# Reading a nanobody interface, swap by swap

The target is a polymerase nucleotidyl transferase domain-containing protein from Cyanobacteriota.

Target sequence: MPPSLHKGGHKVHTPHTEQIRSDLVSAAPPSSIRERLAALRPDVLELAHRHGASNLRVYGSIATGLEHESSDLDLLVDLSPEHSLLGVISLRQDLEDLLGCSVDVTEETSLHPLIRDEILGQAVVL

Starting nanobody, numbered sequentially along the chain: QVQLVESGGGLVQAGGSLRLSCAASRSIDSIRYIGWYRQAPGKQRELVADIGTTGSGGYADSVKGRFTIARDNAKNTAYLQMNSLKPEDTAVYYCNAVIGKFYRPELWGQGTQVTVSS

Predicted starting complex, target first:
Amino acid sequence: MPPSLHKGGHKVHTPHTEQIRSDLVSAAPPSSIRERLAALRPDVLELAHRHGASNLRVYGSIATGLEHESSDLDLLVDLSPEHSLLGVISLRQDLEDLLGCSVDVTEETSLHPLIRDEILGQAVVL
Amino acid sequence: QVQLVESGGGLVQAGGSLRLSCAASRSIDSIRYIGWYRQAPGKQRELVADIGTTGSGGYADSVKGRFTIARDNAKNTAYLQMNSLKPEDTAVYYCNAVIGKFYRPELWGQGTQVTVSS
């Protein structure tokens, strides 16, 4: 049974000749940032909740499908009134460690007014 | 350009107190967070306290309950009150400011030494 395209990125568009099930240990391409984000979504949401962040949305190259290996994960969040800088820095660091990519955390009100509607229109709820 | 100048460091016995000041050369109304980092010899710089524009502050677990951060916008100054000091609090203390939306330190002071003797 061929695996579904659970991994994104560089694997998905070649013709598939599925190996026998016992060969599942064969090398696969490294998972994309998008695939890692999907697989680790519960952990991402838990880290965010722990640090007072909610309503996580993805924008930028990963939301638009233009990402590459070195792309940042751009997250739009709501922060509780009780949040701290330490908490936001820790969230960013924990997410970077978890996902293996650079992460930027932004609030909706911090978006430049000229691009705010575009960013919100492209944003994908995590 | 905003410049930050720390003062108030020195030598103190364990159990004592110090109050660090961080004076900004311009208004701090546009500064989202003022933070205090410390760096002991051979260790990485760590954020120990921060305060935002609303007066809400964060503290590292190692200093919670002993340190208090405050900002006085009229004086363009932030303060770190350090009580019940321990020898492990010995470090160079750096004030920093976060102005931008990416929650990253952007402006640093030169540092002030705090030494806690047993």

All structures and binding outcomes here are model predictions, so experiments might show something different.

## The patch around target Leu85

If the binder carried Gly58Thr/Tyr103Ile, would its predicted binding get stronger? In the starting design, our first incumbent, Gly58 of CDR2 grazes target Ser84. Tyr103 of CDR3 packs against target Leu79, Leu85 and Val88 and hydrogen-bonds to Glu107.

No, it is predicted to weaken, and no reliable pose emerges. Isoleucine lacks tyrosine's hydroxyl and threonine adds bulk, so either swap could be responsible.

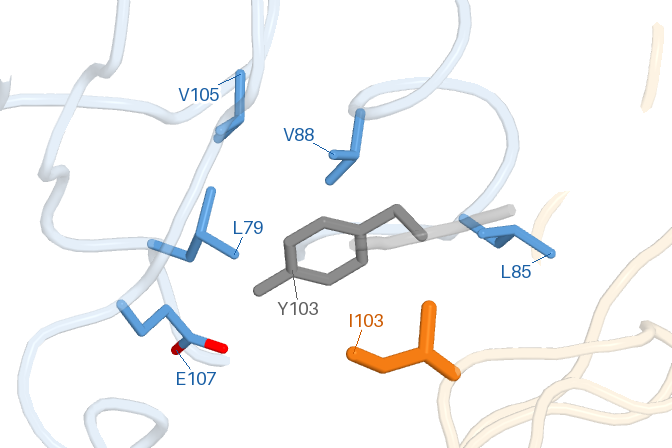
Tyr103Ile overlaid on the incumbent's pose near target Leu79, Leu85, Val88 and Glu107, with the old side chain gray, the new one orange and target residues blue. In every panel, a dashed line is a polar contact in that particular model; a bond that most other predictions lack is treated as absent in the text.

Would Asp50Gln/Tyr103Ile be expected to bind better or worse than the incumbent? Tyr103 has the contacts just described, while Asp50 of CDR2 rests on target Ser84 and Leu85 and hydrogen-bonds to the backbone of Leu85 and Leu86.

Worse, by prediction, again without a trustworthy pose. A short carboxylate suits backbone NH groups, and the longer, neutral glutamine may fit poorly. The shared Tyr103Ile swap could also explain the loss.

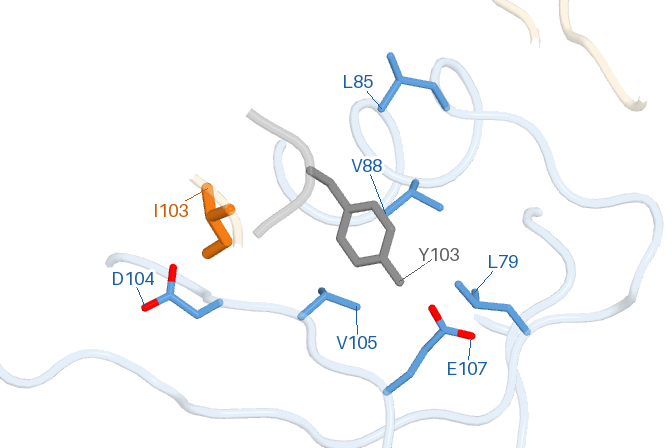
Tyr103Ile overlaid near target Leu79, Leu85, Val88 and Glu107.

Is Tyr33Thr/Tyr103Pro likely to improve, impair or maintain binding? Alongside the swap at Tyr103, this candidate replaces Tyr33 of CDR1, which hydrogen-bonds to target His83 and packs against His83 and Leu85.

It is predicted to impair binding, and its placement is uncertain. Both rings covering target Leu85 disappear, and proline restricts the loop, but these effects cannot be separated.

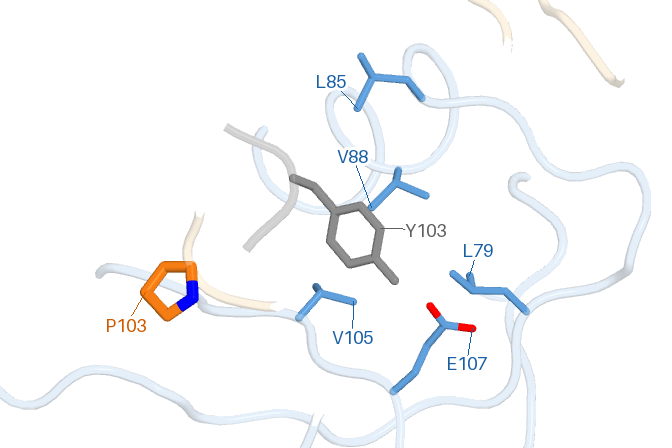
Tyr103Pro overlaid near target Leu79, Leu85, Val88 and Glu107.

## Contacts at target Ser110 and His83

Suppose Lys101Ser is introduced: what happens to predicted binding? Lys101, in CDR3, leans against target Ser110.

Predicted binding stays about level, and the incumbent remains. Serine still packs on target Ser110 and adds a hydrogen bond to its backbone, suggesting that lysine's length and charge are dispensable here.

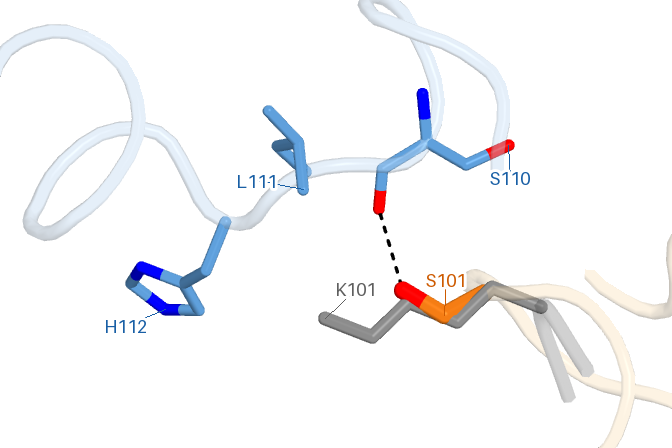
Lys101Ser beside target Ser110, Leu111 and His112.

Might Tyr33Met/Phe102Ser be expected to bind more poorly? Tyr33 holds target His83 and Leu85, whereas Phe102 of CDR3 has no consistent target contact.

Yes, poorer binding is expected, with no dependable pose. Methionine is hydrophobic but offers neither a ring nor a hydroxyl to target His83. That is a plausible cause, although Phe102Ser may contribute.

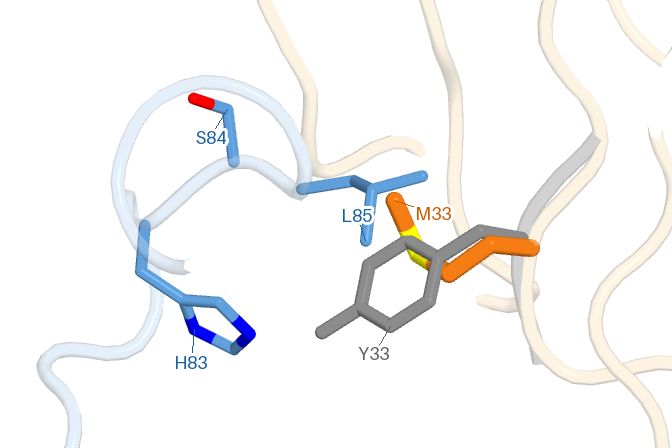
Tyr33Met overlaid near target His83, Ser84 and Leu85.

Would Tyr33Asn be predicted to bind less well than the incumbent? This time the tyrosine against target His83 and Leu85 is the only residue changed.

Yes, less well, and the model settles on no clear pose. Asparagine can form hydrogen bonds but is much shorter. Together with the threonine and methionine candidates, this suggests that the position needs tyrosine's reach and broad ring.

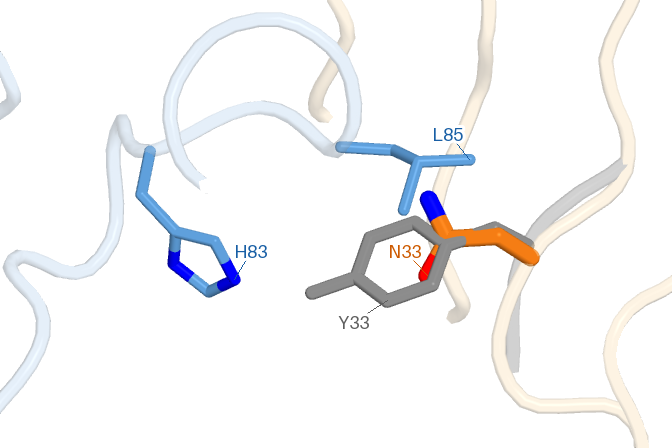
Tyr33Asn overlaid near target His83 and Leu85.

## The CDR2 and CDR3 margins

If the binder carried Phe102Ile alone, would its predicted binding get stronger? In the incumbent, Phe102 makes no lasting contact with the target.

No, it is predicted to weaken, leaving the pose unresolved. The contacts do not explain this. Isoleucine branches close to the backbone and might alter the shape of CDR3.

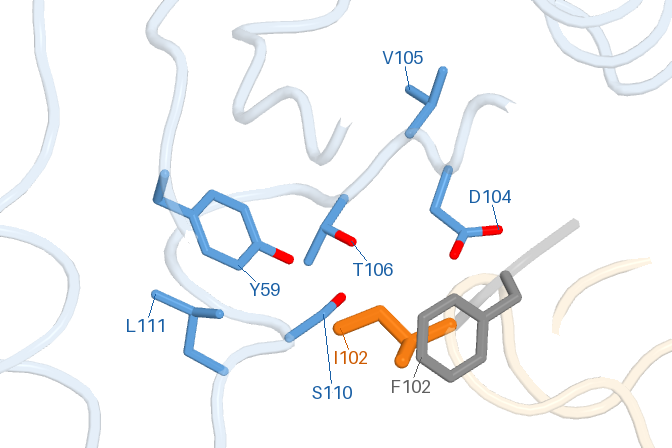
Phe102Ile overlaid near target Asp104, Val105, Thr106 and Ser110.

Would Tyr59Ile/Phe102Arg be expected to bind better or worse than the incumbent? Tyr59 of CDR2 only brushes target Leu86, and Phe102 has no steady partner.

Neither: predicted binding is about the same, so the incumbent stays. Ile59 still brushes target Leu86, and Arg102 finds no regular contact. In this pairing, at least, neither aromatic ring seems essential.

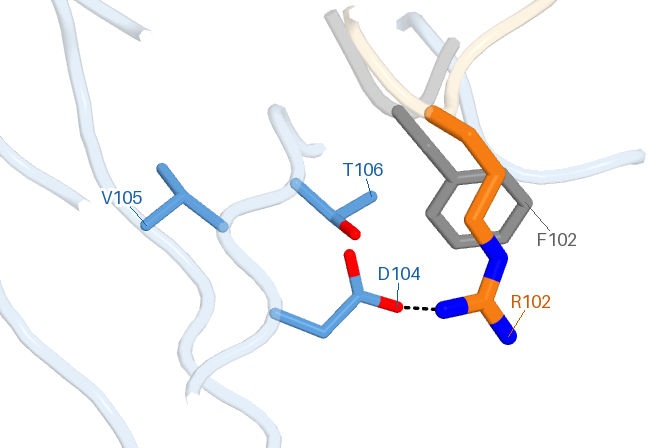
Phe102Arg near target Asp104, Val105 and Thr106.

Is Ser56Gly/Lys101Asn likely to improve, impair or maintain binding? Ser56 of CDR2 hydrogen-bonds to the backbone of target His83, and Lys101 rests on target Ser110.

It is predicted to improve binding and becomes the incumbent. The pose shifts, with Gly56 lightly touching target Glu82 and His83, and Asn101 grazing Thr109. These faint contacts do not account for the gain. Smaller side chains may let the binder settle differently, but neither swap can be credited alone.

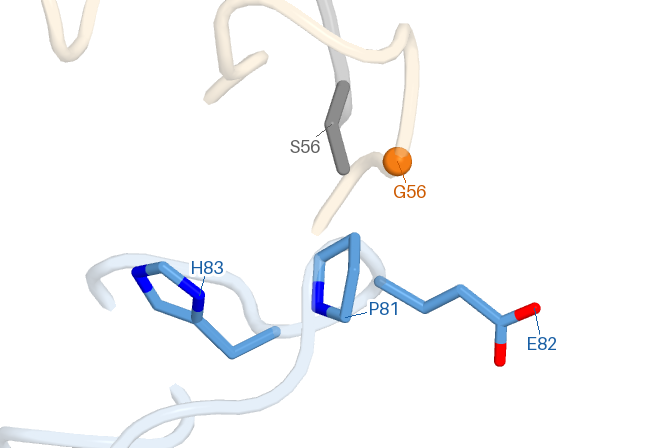
Ser56Gly beside target Pro81, Glu82 and His83.

Suppose Arg32Ala/Phe102Ile is introduced: what happens to predicted binding? Arg32 of CDR1 forms a salt bridge with target Glu107, and in the shifted pose Phe102 packs against target His112 and Pro113.

Predicted binding falls sharply, and no convincing pose remains. Alanine cannot pair with the glutamate, and isoleucine lacks a flat face for histidine and proline. Both losses may matter, especially as Phe102Ile already fared badly alone.

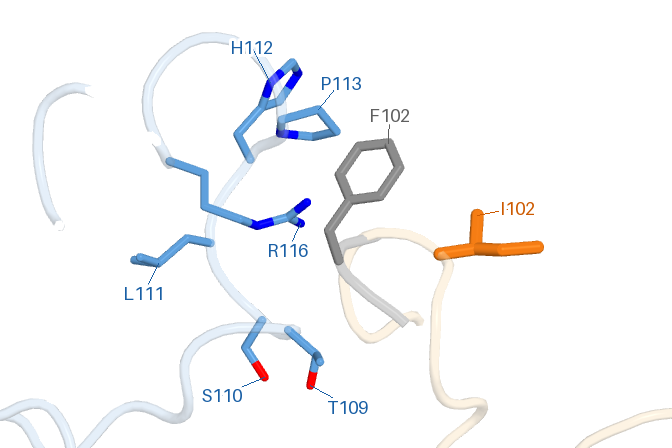
Phe102Ile overlaid near target Ser110, His112 and Pro113.

Might Gly57Ser/Gly100Ala be expected to bind more poorly? Gly57 of CDR2 just reaches target Ser84, while Gly100 of CDR3 has no stable target contact.

No, it is predicted to bind better, and both swaps carry forward. Ser57 skims target Glu82, His83 and Ser84, and Ala100 still has no steady partner. The contacts explain little, though replacing flexible glycines may steady one or both loops.

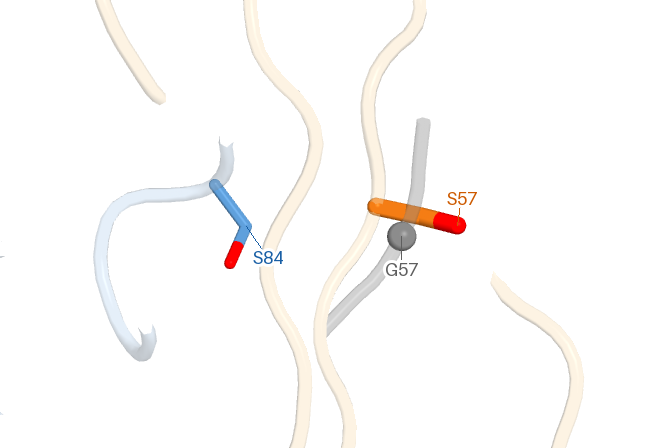
Gly57Ser beside target Ser84.

## The target's Pro81–His83 loop

Would Gly52Asn be predicted to bind less well than the incumbent? Gly52, in CDR2, makes no persistent contact with the target.

No, the prediction is better binding, making this the new incumbent. Asn52 hydrogen-bonds to the backbone of target Pro81 and His83, and also bonds to and packs against His83 itself. Its amide can both donate and accept hydrogen bonds, which suits an exposed loop. This apparently outweighs the loss of binder Thr54's packing on target Pro81.

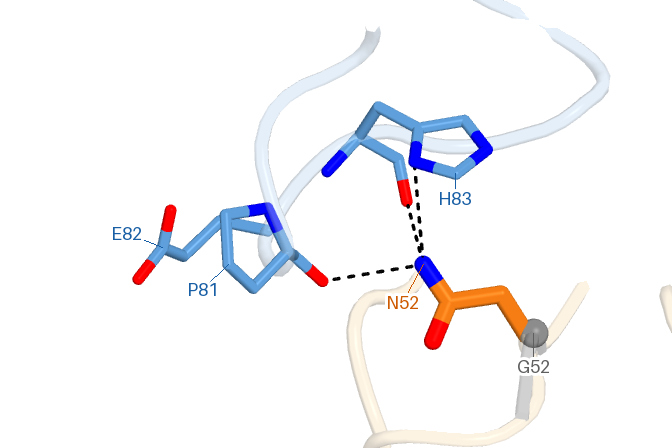
Gly52Asn beside target Pro81, Glu82 and His83.

## Target Glu107, Ser84 and Ser110

If the binder carried Arg32Leu, would its predicted binding get stronger? Arg32 still forms its salt bridge with target Glu107.

No, it is predicted to weaken. Leu32 only grazes target Ser110, and the pose moves. Binder Phe102 loses its packing on target Pro113, while binder Arg104 loses a salt bridge to target Glu107 and a hydrogen bond to Ser110. Consistent with the alanine candidate, Arg32's charge seems to help hold CDR3's contacts in place too.

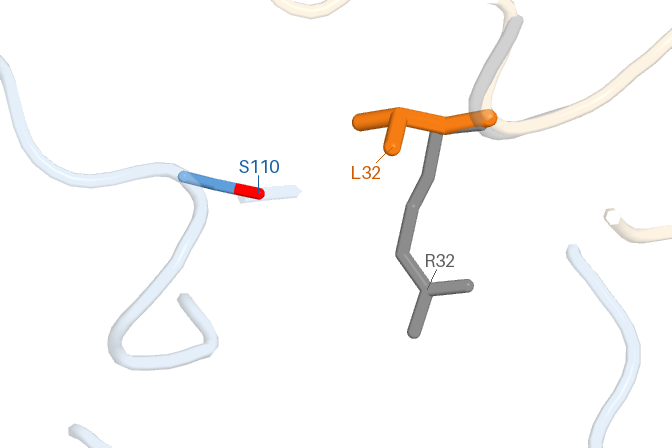
Arg32Leu near target Ser110, with the old binder overlaid on the new pose.

Would Gly58Asn be expected to bind better or worse than the incumbent? Gly58 lies in light contact with target Ser84 and Leu86.

Far worse, by prediction, with no credible pose. The earlier candidate containing Gly58Thr also lost ground. There may be no room for these side chains, or the loop may need a backbone shape that favors glycine.

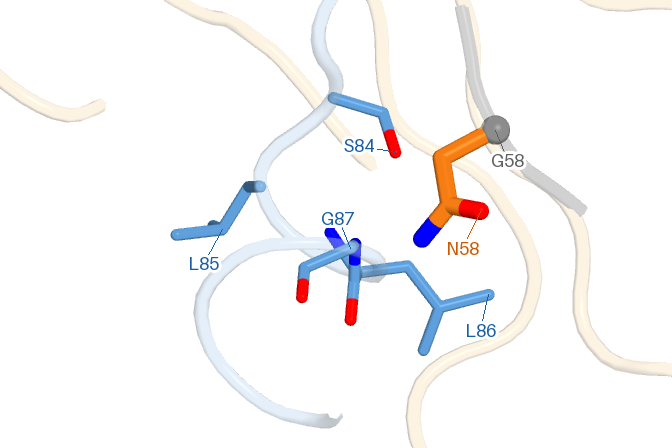
Gly58Asn overlaid near target Ser84, Leu85, Leu86 and Gly87.

Is Tyr103Gly likely to improve, impair or maintain binding? Tyr103 began against target Leu79, Leu85, Val88 and Glu107, but has no steady target contact in the current incumbent.

It is predicted to improve binding and is kept. Gly103 makes a backbone-to-backbone hydrogen bond with target Ser110, and binder Arg104 gains a hydrogen bond to target Thr109. Glycine probably lets the loop lie closer. The unsuccessful isoleucine and proline swaps came with other changes and in the original pose, where the tyrosine was still engaged.

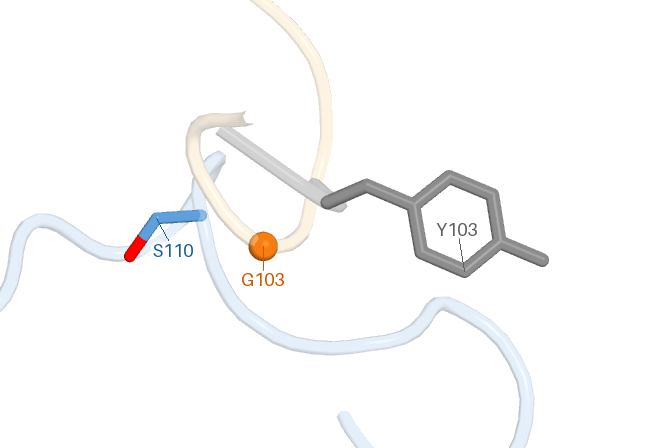
Tyr103Gly beside target Ser110.

## The complex as a whole

The best design carries Gly52Asn/Ser56Gly/Gly57Ser/Gly100Ala/Lys101Asn/Tyr103Gly. It is predicted to bind far better than the start, with a confidently modelled interface.

Its sequence: QVQLVESGGGLVQAGGSLRLSCAASRSIDSIRYIGWYRQAPGKQRELVADINTTGGSGYADSVKGRFTIARDNAKNTAYLQMNSLKPEDTAVYYCNAVIANFGRPELWGQGTQVTVSS

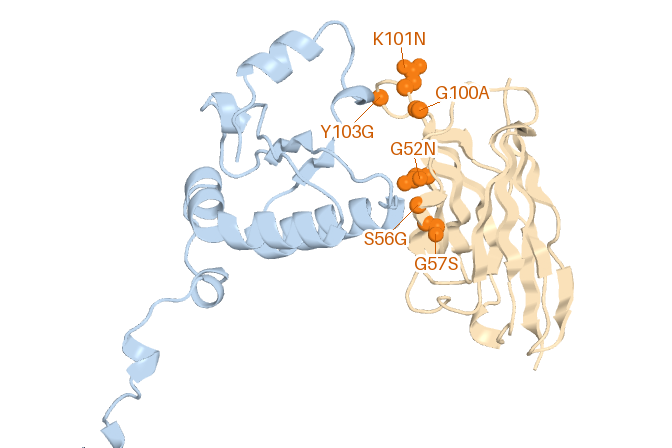
The final complex, with the target pale blue, the binder pale orange and side chains that differ from the start as orange spheres.

## What this target wants from a binder

Around target Pro81 to Leu86, the predictions favor hydrogen-bonding groups supported by hydrophobic packing. Binder Tyr33 covers target His83 and Leu85, Asn52 bonds to Pro81 and His83, and Thr54 bonds to the Pro81 backbone. Binder Asp50 meets the backbone of the helical target residues Leu85 and Leu86, while framework Leu47 packs against them. Leu47 and Thr54 are never varied, and Asp50 only within a pair, so their requirements are less certain.

Around target Glu107 to Pro113, the predictions favor positive charge and a close-fitting CDR3. Binder Arg32 and Arg104 both pair with target Glu107, and Arg104 also engages Thr109 and Ser110. Binder Phe102 lays its ring against target Ser110, His112 and Pro113, while Gly103 bonds through its backbone in the shifted pose.

The predictions argue against removing the binder's charge at 32, replacing Tyr33 with a smaller or non-aromatic residue, enlarging Gly58, or putting isoleucine at 102. They also favor rechecking each residue's role after a pose shift, since a side chain that starts in the interface can become dispensable.